User: The target is a polyketide synthase thioesterase domain-containing protein from Streptomyces. Which part of it does the binder face?
Target sequence: MAPSPHSGLWLRLYRPASEARTRLVCFPHAGGSASYYHSVARTLAPHIEVLAVQYPGRQDRRHEPPVASLAELAAAVDDALGPWLDKPYAFFGHSMGALLAFEVVRRLEDRGERGPHRLFASGRRAPSCPRTENIHLRSDQGIVAHLKRLRSTDPMLLEDEELLAMFLPALRADYKAVETYEGSRADVGCPVTVFSGESDPLTTRAEAEAWHAHTRREAEVLFYPGGHFFLDDHAAEVLEVIRKRTAQDQDSPHEFSS
Starting binder, 89 residues: MEDIKEFLNEEVVNVVDDYAEKYLRKYGISNMRIIELLANFAYVVLDEKIEEYSERNENGKGGVITFEDLEEIIDKLEDRLEKLIRRLR

Backbone model:
Amino acid sequence: MAPSPHSGLWLRLYRPASEARTRLVCFPHAGGSASYYHSVARTLAPHIEVLAVQYPGRQDRRHEPPVASLAELAAAVDDALGPWLDKPYAFFGHSMGALLAFEVVRRLEDRGERGPHRLFASGRRAPSCPRTENIHLRSDQGIVAHLKRLRSTDPMLLEDEELLAMFLPALRADYKAVETYEGSRADVGCPVTVFSGESDPLTTRAEAEAWHAHTRREAEVLFYPGGHFFLDDHAAEVLEVIRKRTAQDQDSPHEFSS
Amino acid sequence: MEDIKEFLNEEVVNVVDDYAEKYLRKYGISNMRIIELLANFAYVVLDEKIEEYSERNENGKGGVITFEDLEEIIDKLEDRLEKLIRRLR
Repeated sequence: MAPSPHSGLWLRLYRPASEARTRLVCFPHAGGSASYYHSVARTLAPHIEVLAVQYPGRQDRRHEPPVASLAELAAAVDDALGPWLDKPYAFFGHSMGALLAFEVVRRLEDRGERGPHRLFASGRRAPSCPRTENIHLRSDQGIVAHLKRLRSTDPMLLEDEELLAMFLPALRADYKAVETYEGSRADVGCPVTVFSGESDPLTTRAEAEAWHAHTRREAEVLFYPGGHFFLDDHAAEVLEVIRKRTAQDQDSPHEFSS
Repeated sequence: MEDIKEFLNEEVVNVVDDYAEKYLRKYGISNMRIIELLANFAYVVLDEKIEEYSERNENGKGGVITFEDLEEIIDKLEDRLEKLIRRLR
């Protein structure tokens, strides 16, 4: 079998860019899928090669049981990344994906691996700012109401019984993974760029700024109009920041130091 | 050919990419949700088509999905995706 752009269960390579000098690994939000980042891969190619993470229980992994533990998700992604660390790379994650990306950086550093040149954490309060949330325990209708309030899922999906039936089990597992995360005071050895919605009910300004305590390098926090899914309206601006920081990091590579 | 499902899953990505290219030019590139919605729907359709071919092949001695069968599956997927896109309007 010829090599696939999906060279494993966990990573999708929608736009191979063999001559790119760096990679961006993108971690979807709860209920999201790798294809959310399809347009990101197209936009950033050929200068940045995008790998999108595909969690079990959705799309081409729809027949696998979903994973409801953030630690298990992080371990699996860490294992899958090995062949892809031959170039400089950064992580981008939104919501659950930001938290998961942070934990994957910690795993890489704990075993002495060169970490990403930057973590882009989008739409998620800092790891030291847990809240008590029980969305995964609600009825299907309760979860749907929550999704509508956050504008996190297209109304067409929520009104189609076949799509919803495929989607909800993985979504519930994703919420459980996030909601059972106990928080962390750990830090990472790479710079952190935080993107946050000004009106996001799930992240206050203070909770976004708390990311400063989670890196041994610099952190910056950028705010955009909108709520939890401000990316839907501001993707171009966010991608431009990603391009600029990636170029800066290439010209002045950051080092781990203890 | 145990990898037929894997190959078809990869072709879904190609089909969704082709439709996204067509409709992102029309609606702008900022709609990350429509690609994800198209992909979700495509996998429902793919499951339907794989089941249809499995039932057909149980009645025959071949039991192997051919390239012609694959082309037919992709064409049917494209028909269903066009119908979904009309519903999004």

Reply: Thioesterases of this family typically release finished chains from the synthase. The site combines loops around Tyr14, Ser33, Gln59 to His63 and Arg151 to Asp154 with helical residues such as Tyr36, His38, Arg42, Leu163, Met166 and Asp232. It is greasy in places and charged in others. The binder is three helices, with helix 2 at the center of the contact. Every structure and every verdict on binding here is computed; none is measured in the lab.

User: Assume Asn40→Ser is introduced in helix 2. Is binding to the target predicted to drop?

Reply: No, it's predicted to stay about level, so the starting design remains the best design so far. Asn40 hydrogen-bonds to the target's Gln59 and touches its Met166. Ser40 keeps the hydrogen bond but loses Met166. Presumably a small polar side chain is enough here.

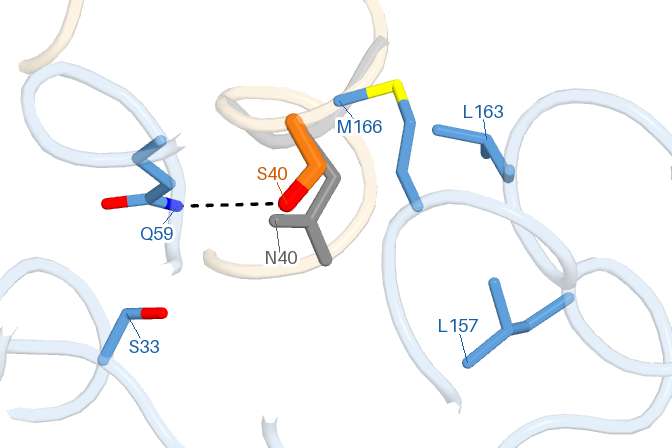
Asn40→Ser beside the target's Gln59 and Met166, with the old side chain gray, the new one orange and the target's residues blue. The close-ups each come from a single predicted structure, whose polar contacts are dashed; only those that persist from model to model count as bonds in the text.

User: Next is Met32→Pro, at the start of helix 2. Does the variant lose affinity for the target?

Reply: No, it's predicted to gain affinity, and Pro32 is carried forward. Met32 lies against the target's Tyr36 and Tyr37, while Pro32 reaches only Tyr36. The contacts therefore don't explain the gain. One inference is that rigid proline suits the first turn of a helix.

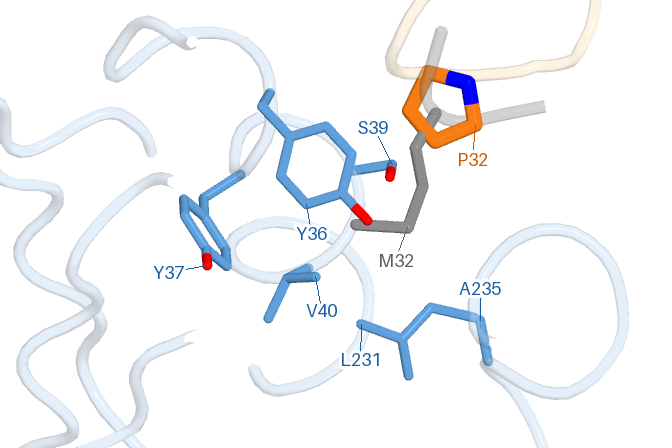
Met32→Pro near the target's Tyr36 and Tyr37.

User: Would Glu21→Gln + Tyr43→Ala + Arg87→Tyr, one substitution in each helix, help or hurt the interaction with the target?

Reply: Hurt, and by a large margin in the prediction; the Pro32 design stays the best so far. Before the change, Glu21 pairs with the target's Arg42, Tyr43 covers Gln59 and Asp60, and Arg87 pairs with Asp160. Afterward, the model can't place any of the three new side chains reliably. The round removes two charged partners and an aromatic ring, which probably matters, but it can't say which loss counts most.

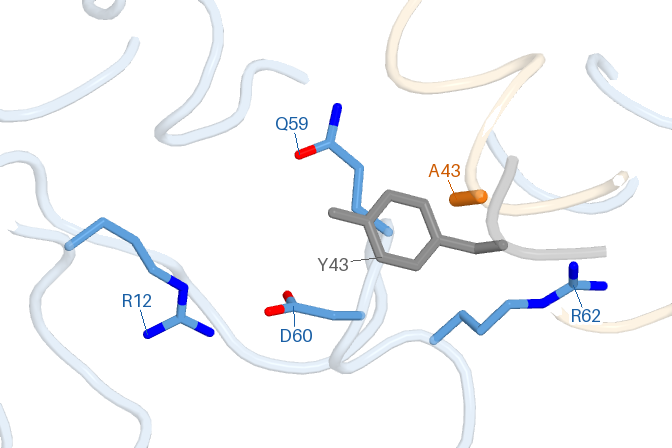
Tyr43→Ala, with the target's Gln59, Asp60 and Arg62.

User: Take Tyr43→Phe alone, in the middle of helix 2. Is binding preserved, improved or reduced?

Reply: Reduced, according to the prediction, so Tyr43 stays. Phe43 still covers the target's Gln59 and Asp60 and adds Arg62, so its own contacts don't explain the result. Elsewhere, the binder's Glu36 loses its contacts with the target's Ser35 and Tyr36 and a backbone hydrogen bond to Gln59, which may contribute.

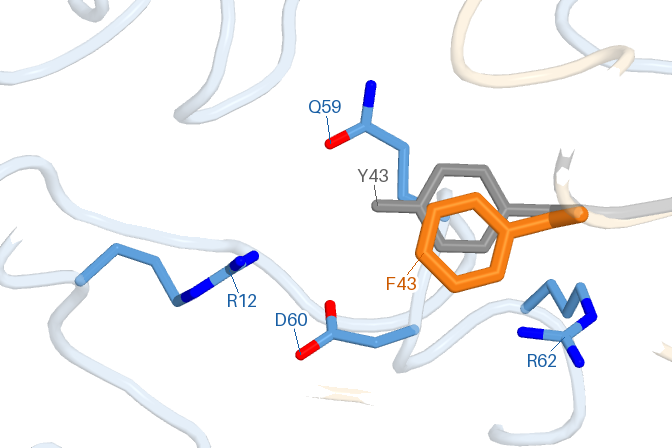
Tyr43→Phe, with the target's Gln59, Asp60 and Arg62.

User: Assume Val13→Leu in helix 1 is combined with Asn40→Thr + Val44→Ala in helix 2. Is predicted binding lower?

Reply: Yes, it's predicted to drop, and the best design so far is unchanged. Leu13 keeps Val13's contacts with the target's Arg12 and Asp60. Thr40 hydrogen-bonds to Gln59 and touches Met166 and Phe167. Ala44 still meets Met166, as Val44 does, but its smaller side chain may fill that greasy spot less well. With three substitutions together, that remains a guess.

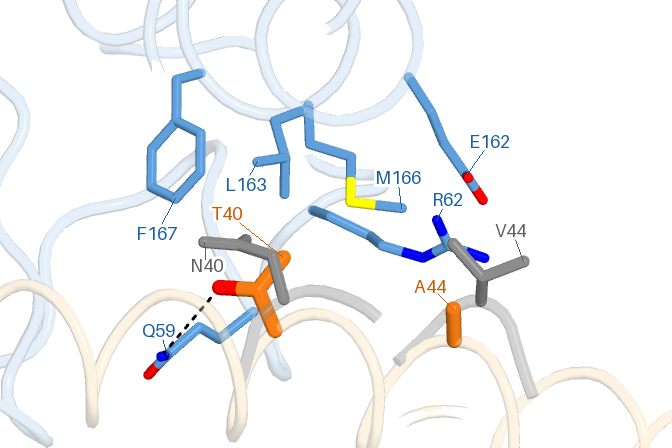
Asn40→Thr and Val44→Ala near the target's Gln59, Met166 and Phe167.

User: Now three larger changes along helix 2: Asn40→Tyr + Val44→Trp + Asp47→Thr. Does this variant lose affinity?

Reply: Yes, a loss is predicted, and none of the three is kept. Tyr40 spreads over the target's Arg58, Gln59, Met166 and Phe167 and hydrogen-bonds to the backbone of Gly31. Trp44 reaches Arg62, Glu162 and Met166. Asp47, however, has a salt bridge to Arg62 and a hydrogen bond to His63, and Thr47 makes only slight contact with either. Losing that negative charge may outweigh the added surface, though the round doesn't separate the three.

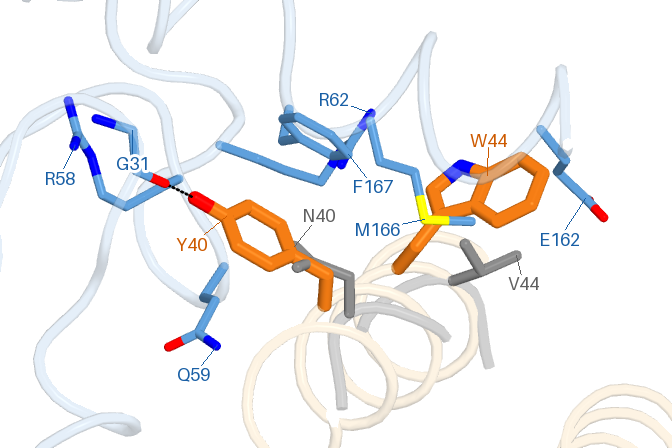
Asn40→Tyr and Val44→Trp among the target's Arg58, Gln59, Glu162, Met166 and Phe167.

User: Would Ser30→Asp + Ala39→Met + Tyr43→Phe help or hurt? Residue 30 is in the loop before helix 2, and the other two are in the helix.

Reply: Help, the prediction says, and all three join Pro32 in the best design so far. Ser30 has no steady partner, whereas Asp30 forms a salt bridge with the target's Arg42. Ala39 only grazes Gln59, while Met39 covers both Ser35 and Gln59. Phe43 again touches Gln59, Asp60 and Arg62. The binder also shifts, and its Asn9 gains hydrogen bonds to Arg62 and the backbone of Asp60. The new charge pair is a plausible contributor. Phe43 alone scores worse in its earlier round, so its effect seems to depend on its surroundings.

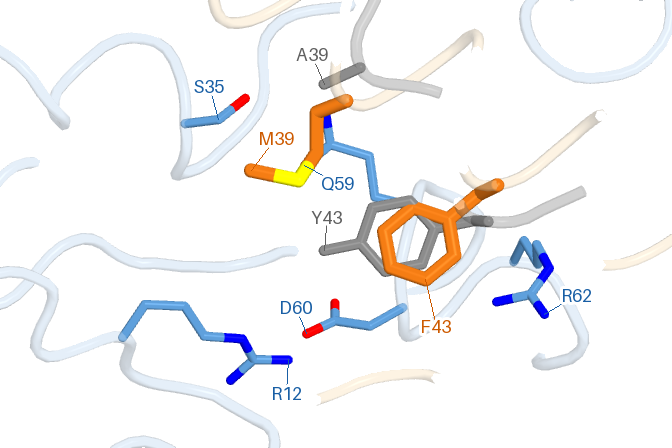
Ala39→Met and Tyr43→Phe, with the target's Ser35, Gln59, Asp60 and Arg62.

User: And Asn31→Asp in the loop, with Arg33→Lys + Val44→Leu in helix 2? Is binding preserved, improved or reduced?

Reply: Improved, in the model's estimate, and all three are carried forward. Asp31, like Asn31, has no steady contact. Lys33 keeps Arg33's salt bridge with the target's Asp232 and its hydrogen bond to the backbone of Arg151, but drops the one to Ser152. Leu44 meets the same Glu162, Leu163 and Met166 as Val44. Its larger greasy side chain may fill that spot better, though the credit can't be assigned.

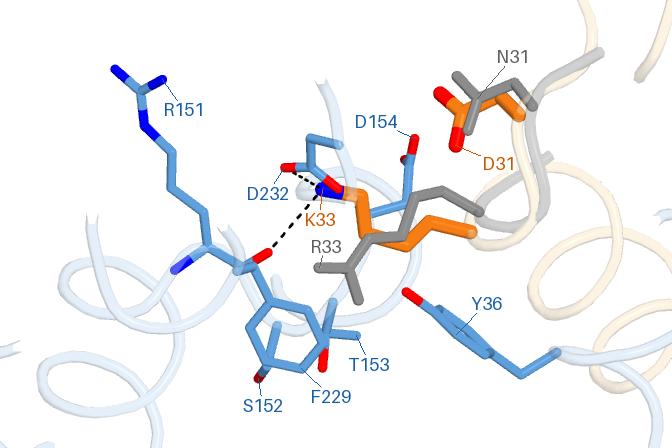
Asn31→Asp and Arg33→Lys near the target's Arg151, Ser152, Thr153 and Asp232.

User: Assume Leu37→Ile + Asn40→Tyr in helix 2 and Leu88→Ile in helix 3. Is binding predicted to drop?

Reply: Yes, predicted to drop, so the best design so far stands. Ile37 keeps the target's Asp154, Met156 and Leu157, and Ile88 keeps Met156. Tyr40 gives up Leu157 for Arg58, Gln59 and Phe167 while holding Met166. Away from these positions, Asn9 loses its contacts with Asp60 and Arg62. Tyr40's bulk may be the problem, but this round doesn't isolate it.

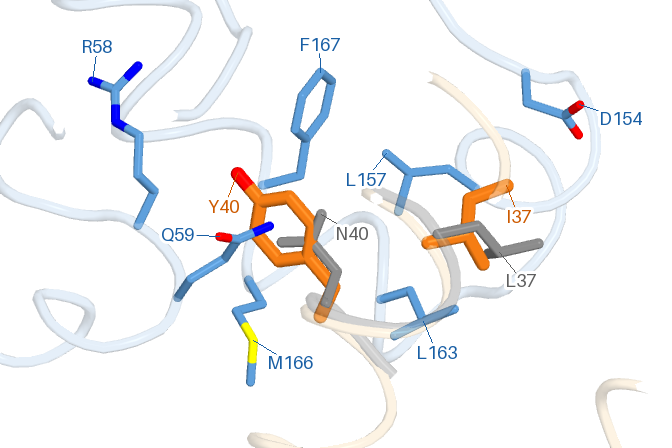
Leu37→Ile and Asn40→Tyr, with the target's Arg58, Gln59, Leu157, Met166 and Phe167.

User: Does Glu51→Leu, toward the far end of helix 2, cost affinity?

Reply: Yes, a large loss is predicted, and Glu51 stays. Neither side chain has a steady contact with the target. Elsewhere, Glu10 loses its salt bridge with the target's Arg12, while Asp17 gains one with that same residue and loses a hydrogen bond to His38. These mixed changes don't explain so large an effect.

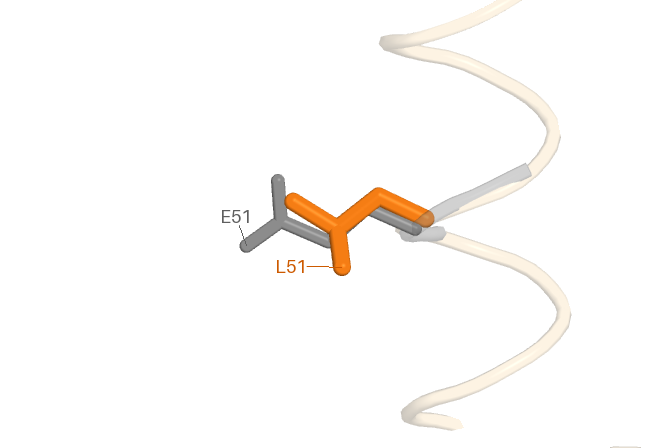
Glu51→Leu, with no target residue close enough to be drawn.

User: Would Asp47→Leu, on its own, help or hurt the interaction?

Reply: Hurt, with a large predicted drop; Asp47 is kept. It pairs with the target's Arg62 and hydrogen-bonds to His63. Leu47 only rests against Arg62. The likely reason is simple: leucine has no charge to offer that arginine.

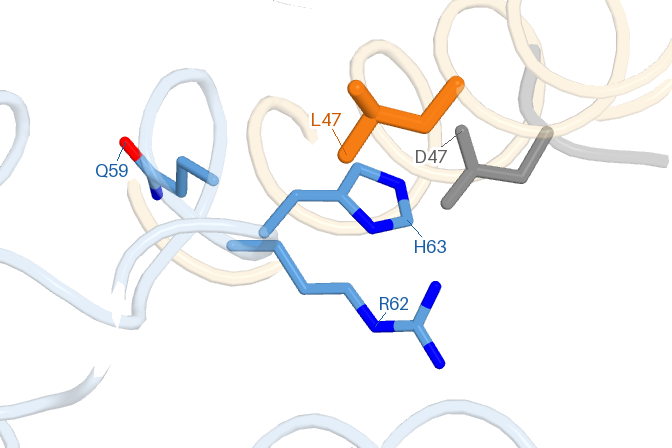
Asp47→Leu beside the target's Arg62 and His63.

User: What about Lys33→Pro, near the start of helix 2? Is binding preserved, improved or reduced?

Reply: Reduced, and heavily, by the model's reckoning; Lys33 remains. Lys33 has a salt bridge with the target's Asp232, a hydrogen bond to the backbone of Arg151, and contacts with Ser152 and Thr153. Pro33 touches only Tyr36, and the whole binder shifts. Losing the positive charge facing Asp232 probably matters.

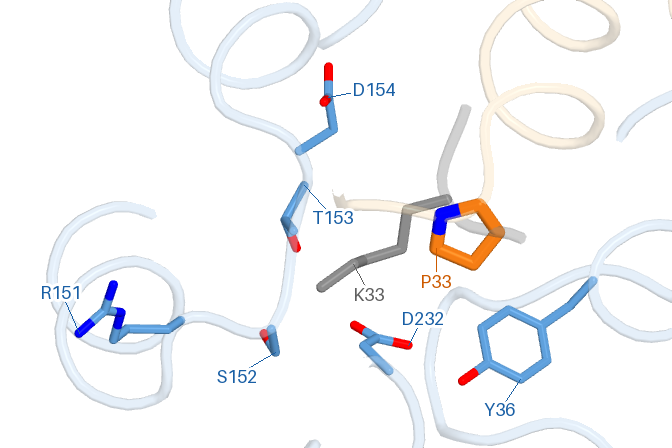
Lys33→Pro near the target's Tyr36, Arg151, Ser152, Thr153 and Asp232.

User: Assume Glu36→Ala + Leu44→Pro + Glu48→Arg, all in helix 2. Does predicted binding fall?

Reply: Yes, it's predicted to fall far, and all three are dropped. Glu36 hydrogen-bonds to the backbone of the target's Ser33 and touches Ser35 and Tyr36; Ala36 has only a backbone hydrogen bond to Gln59. Leu44 leaves Glu162, Leu163 and Met166, and Pro44 meets just Arg62. Glu48 sits near the like-charged Glu162, yet Arg48 finds no steady partner. The binder shifts too, perhaps because proline disrupts the middle of a helix, but the three effects can't be separated.

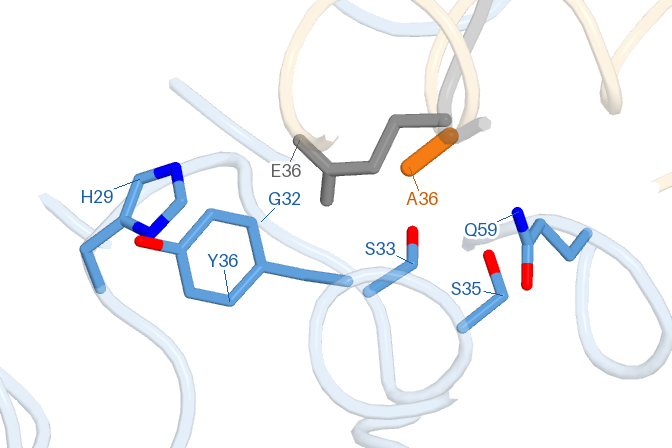
Glu36→Ala, with the target's Ser33, Ser35, Tyr36 and Gln59.

User: Does a variant with Asn9→Tyr + Val13→Tyr in helix 1 and Met39→Ser in helix 2 lose affinity?

Reply: Yes, some affinity is lost in the prediction, and the best design so far is unchanged. Asn9 hydrogen-bonds to the target's Arg62 and the backbone of Asp60, while Tyr9 only touches Asp60. Tyr13 keeps Arg12 and adds a hydrogen bond to Asp60. Ser39 keeps Gln59 but loses Ser35. The loss of Asn9's hydrogen bonds may be part of the reason, though the substitutions are tested only together.

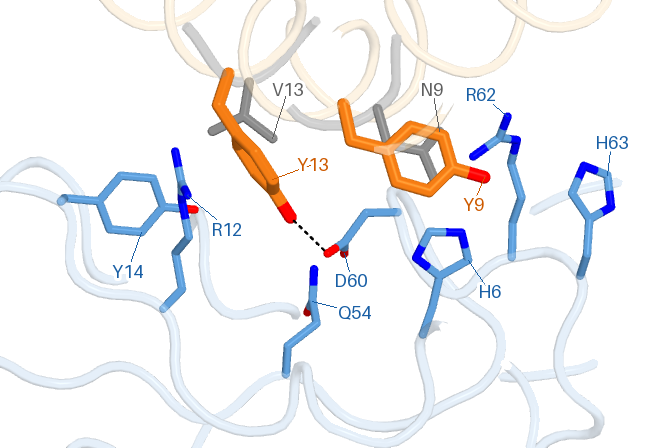
Asn9→Tyr and Val13→Tyr near the target's Arg12, Asp60 and Arg62.

User: Would Leu88→Ile alone, in helix 3, help or hurt?

Reply: Neither, really: predicted binding is about the same, and Leu88 stays. Both side chains lie against the target's Met156. They are similar in size and equally greasy, which probably explains the tie.

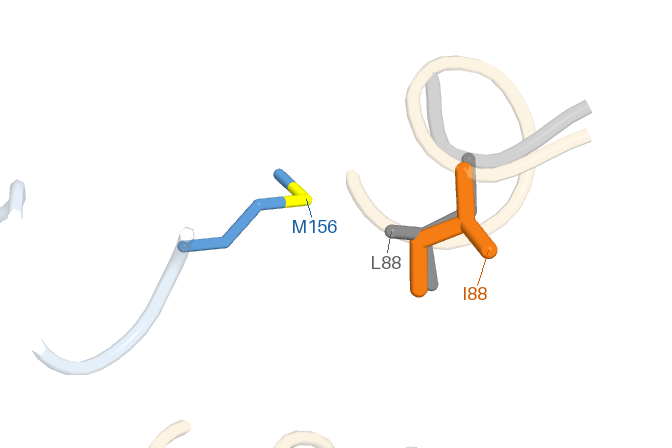
Leu88→Ile against the target's Met156.

User: Which design comes out best overall, and what does it carry?

Reply: The best is the one reached with Asn31→Asp + Arg33→Lys + Val44→Leu. It also carries Met32→Pro, Ser30→Asp, Ala39→Met and Tyr43→Phe, and is predicted to be far better than the start.
Final binder: MEDIKEFLNEEVVNVVDDYAEKYLRKYGIDDPKIIELLMNFAFLVLDEKIEEYSERNENGKGGVITFEDLEEIIDKLEDRLEKLIRRLR

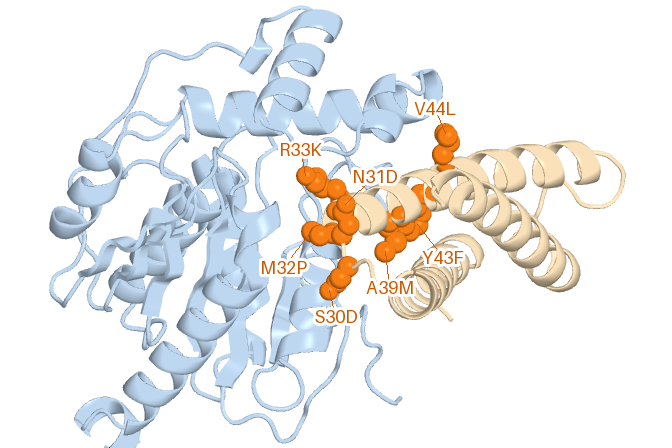
The whole final complex, with the target pale blue, the binder pale orange and the side chains that differ from the start shown as orange spheres.

User: So what does this target want from a binder?

Reply: The predictions favor a helix 2 that matches charge with charge and grease with grease. The clearest needs are an acid at 47 for the target's Arg62 and a basic residue at 33 for Asp232. Leu47 and Pro33 each do great harm alone. Pro32 helps alone, so proline's exact position matters.

Other lessons are less certain because substitutions came together. Position 44 seems to want a mid-sized greasy side chain against Leu163 and Met166; Ala, Trp and Pro all appear in losing sets. Position 43 favors an aromatic ring over Gln59, Asp60 and Arg62, with Tyr or Phe depending on the surroundings. Asp30 facing Arg42, Met39 over Ser35 and Gln59, and Glu36 near Ser33 look worth keeping, as does Asn9 beside Asp60 and Arg62.

At 40, small and polar is safe: Asn and Ser are level, while both sets containing Tyr lose. At 88, Leu and Ile are interchangeable. Avoid stripping charges that have partners, and don't assume a residue without contacts is free to change: Glu51→Leu is predicted to be very costly, for reasons the contacts don't show.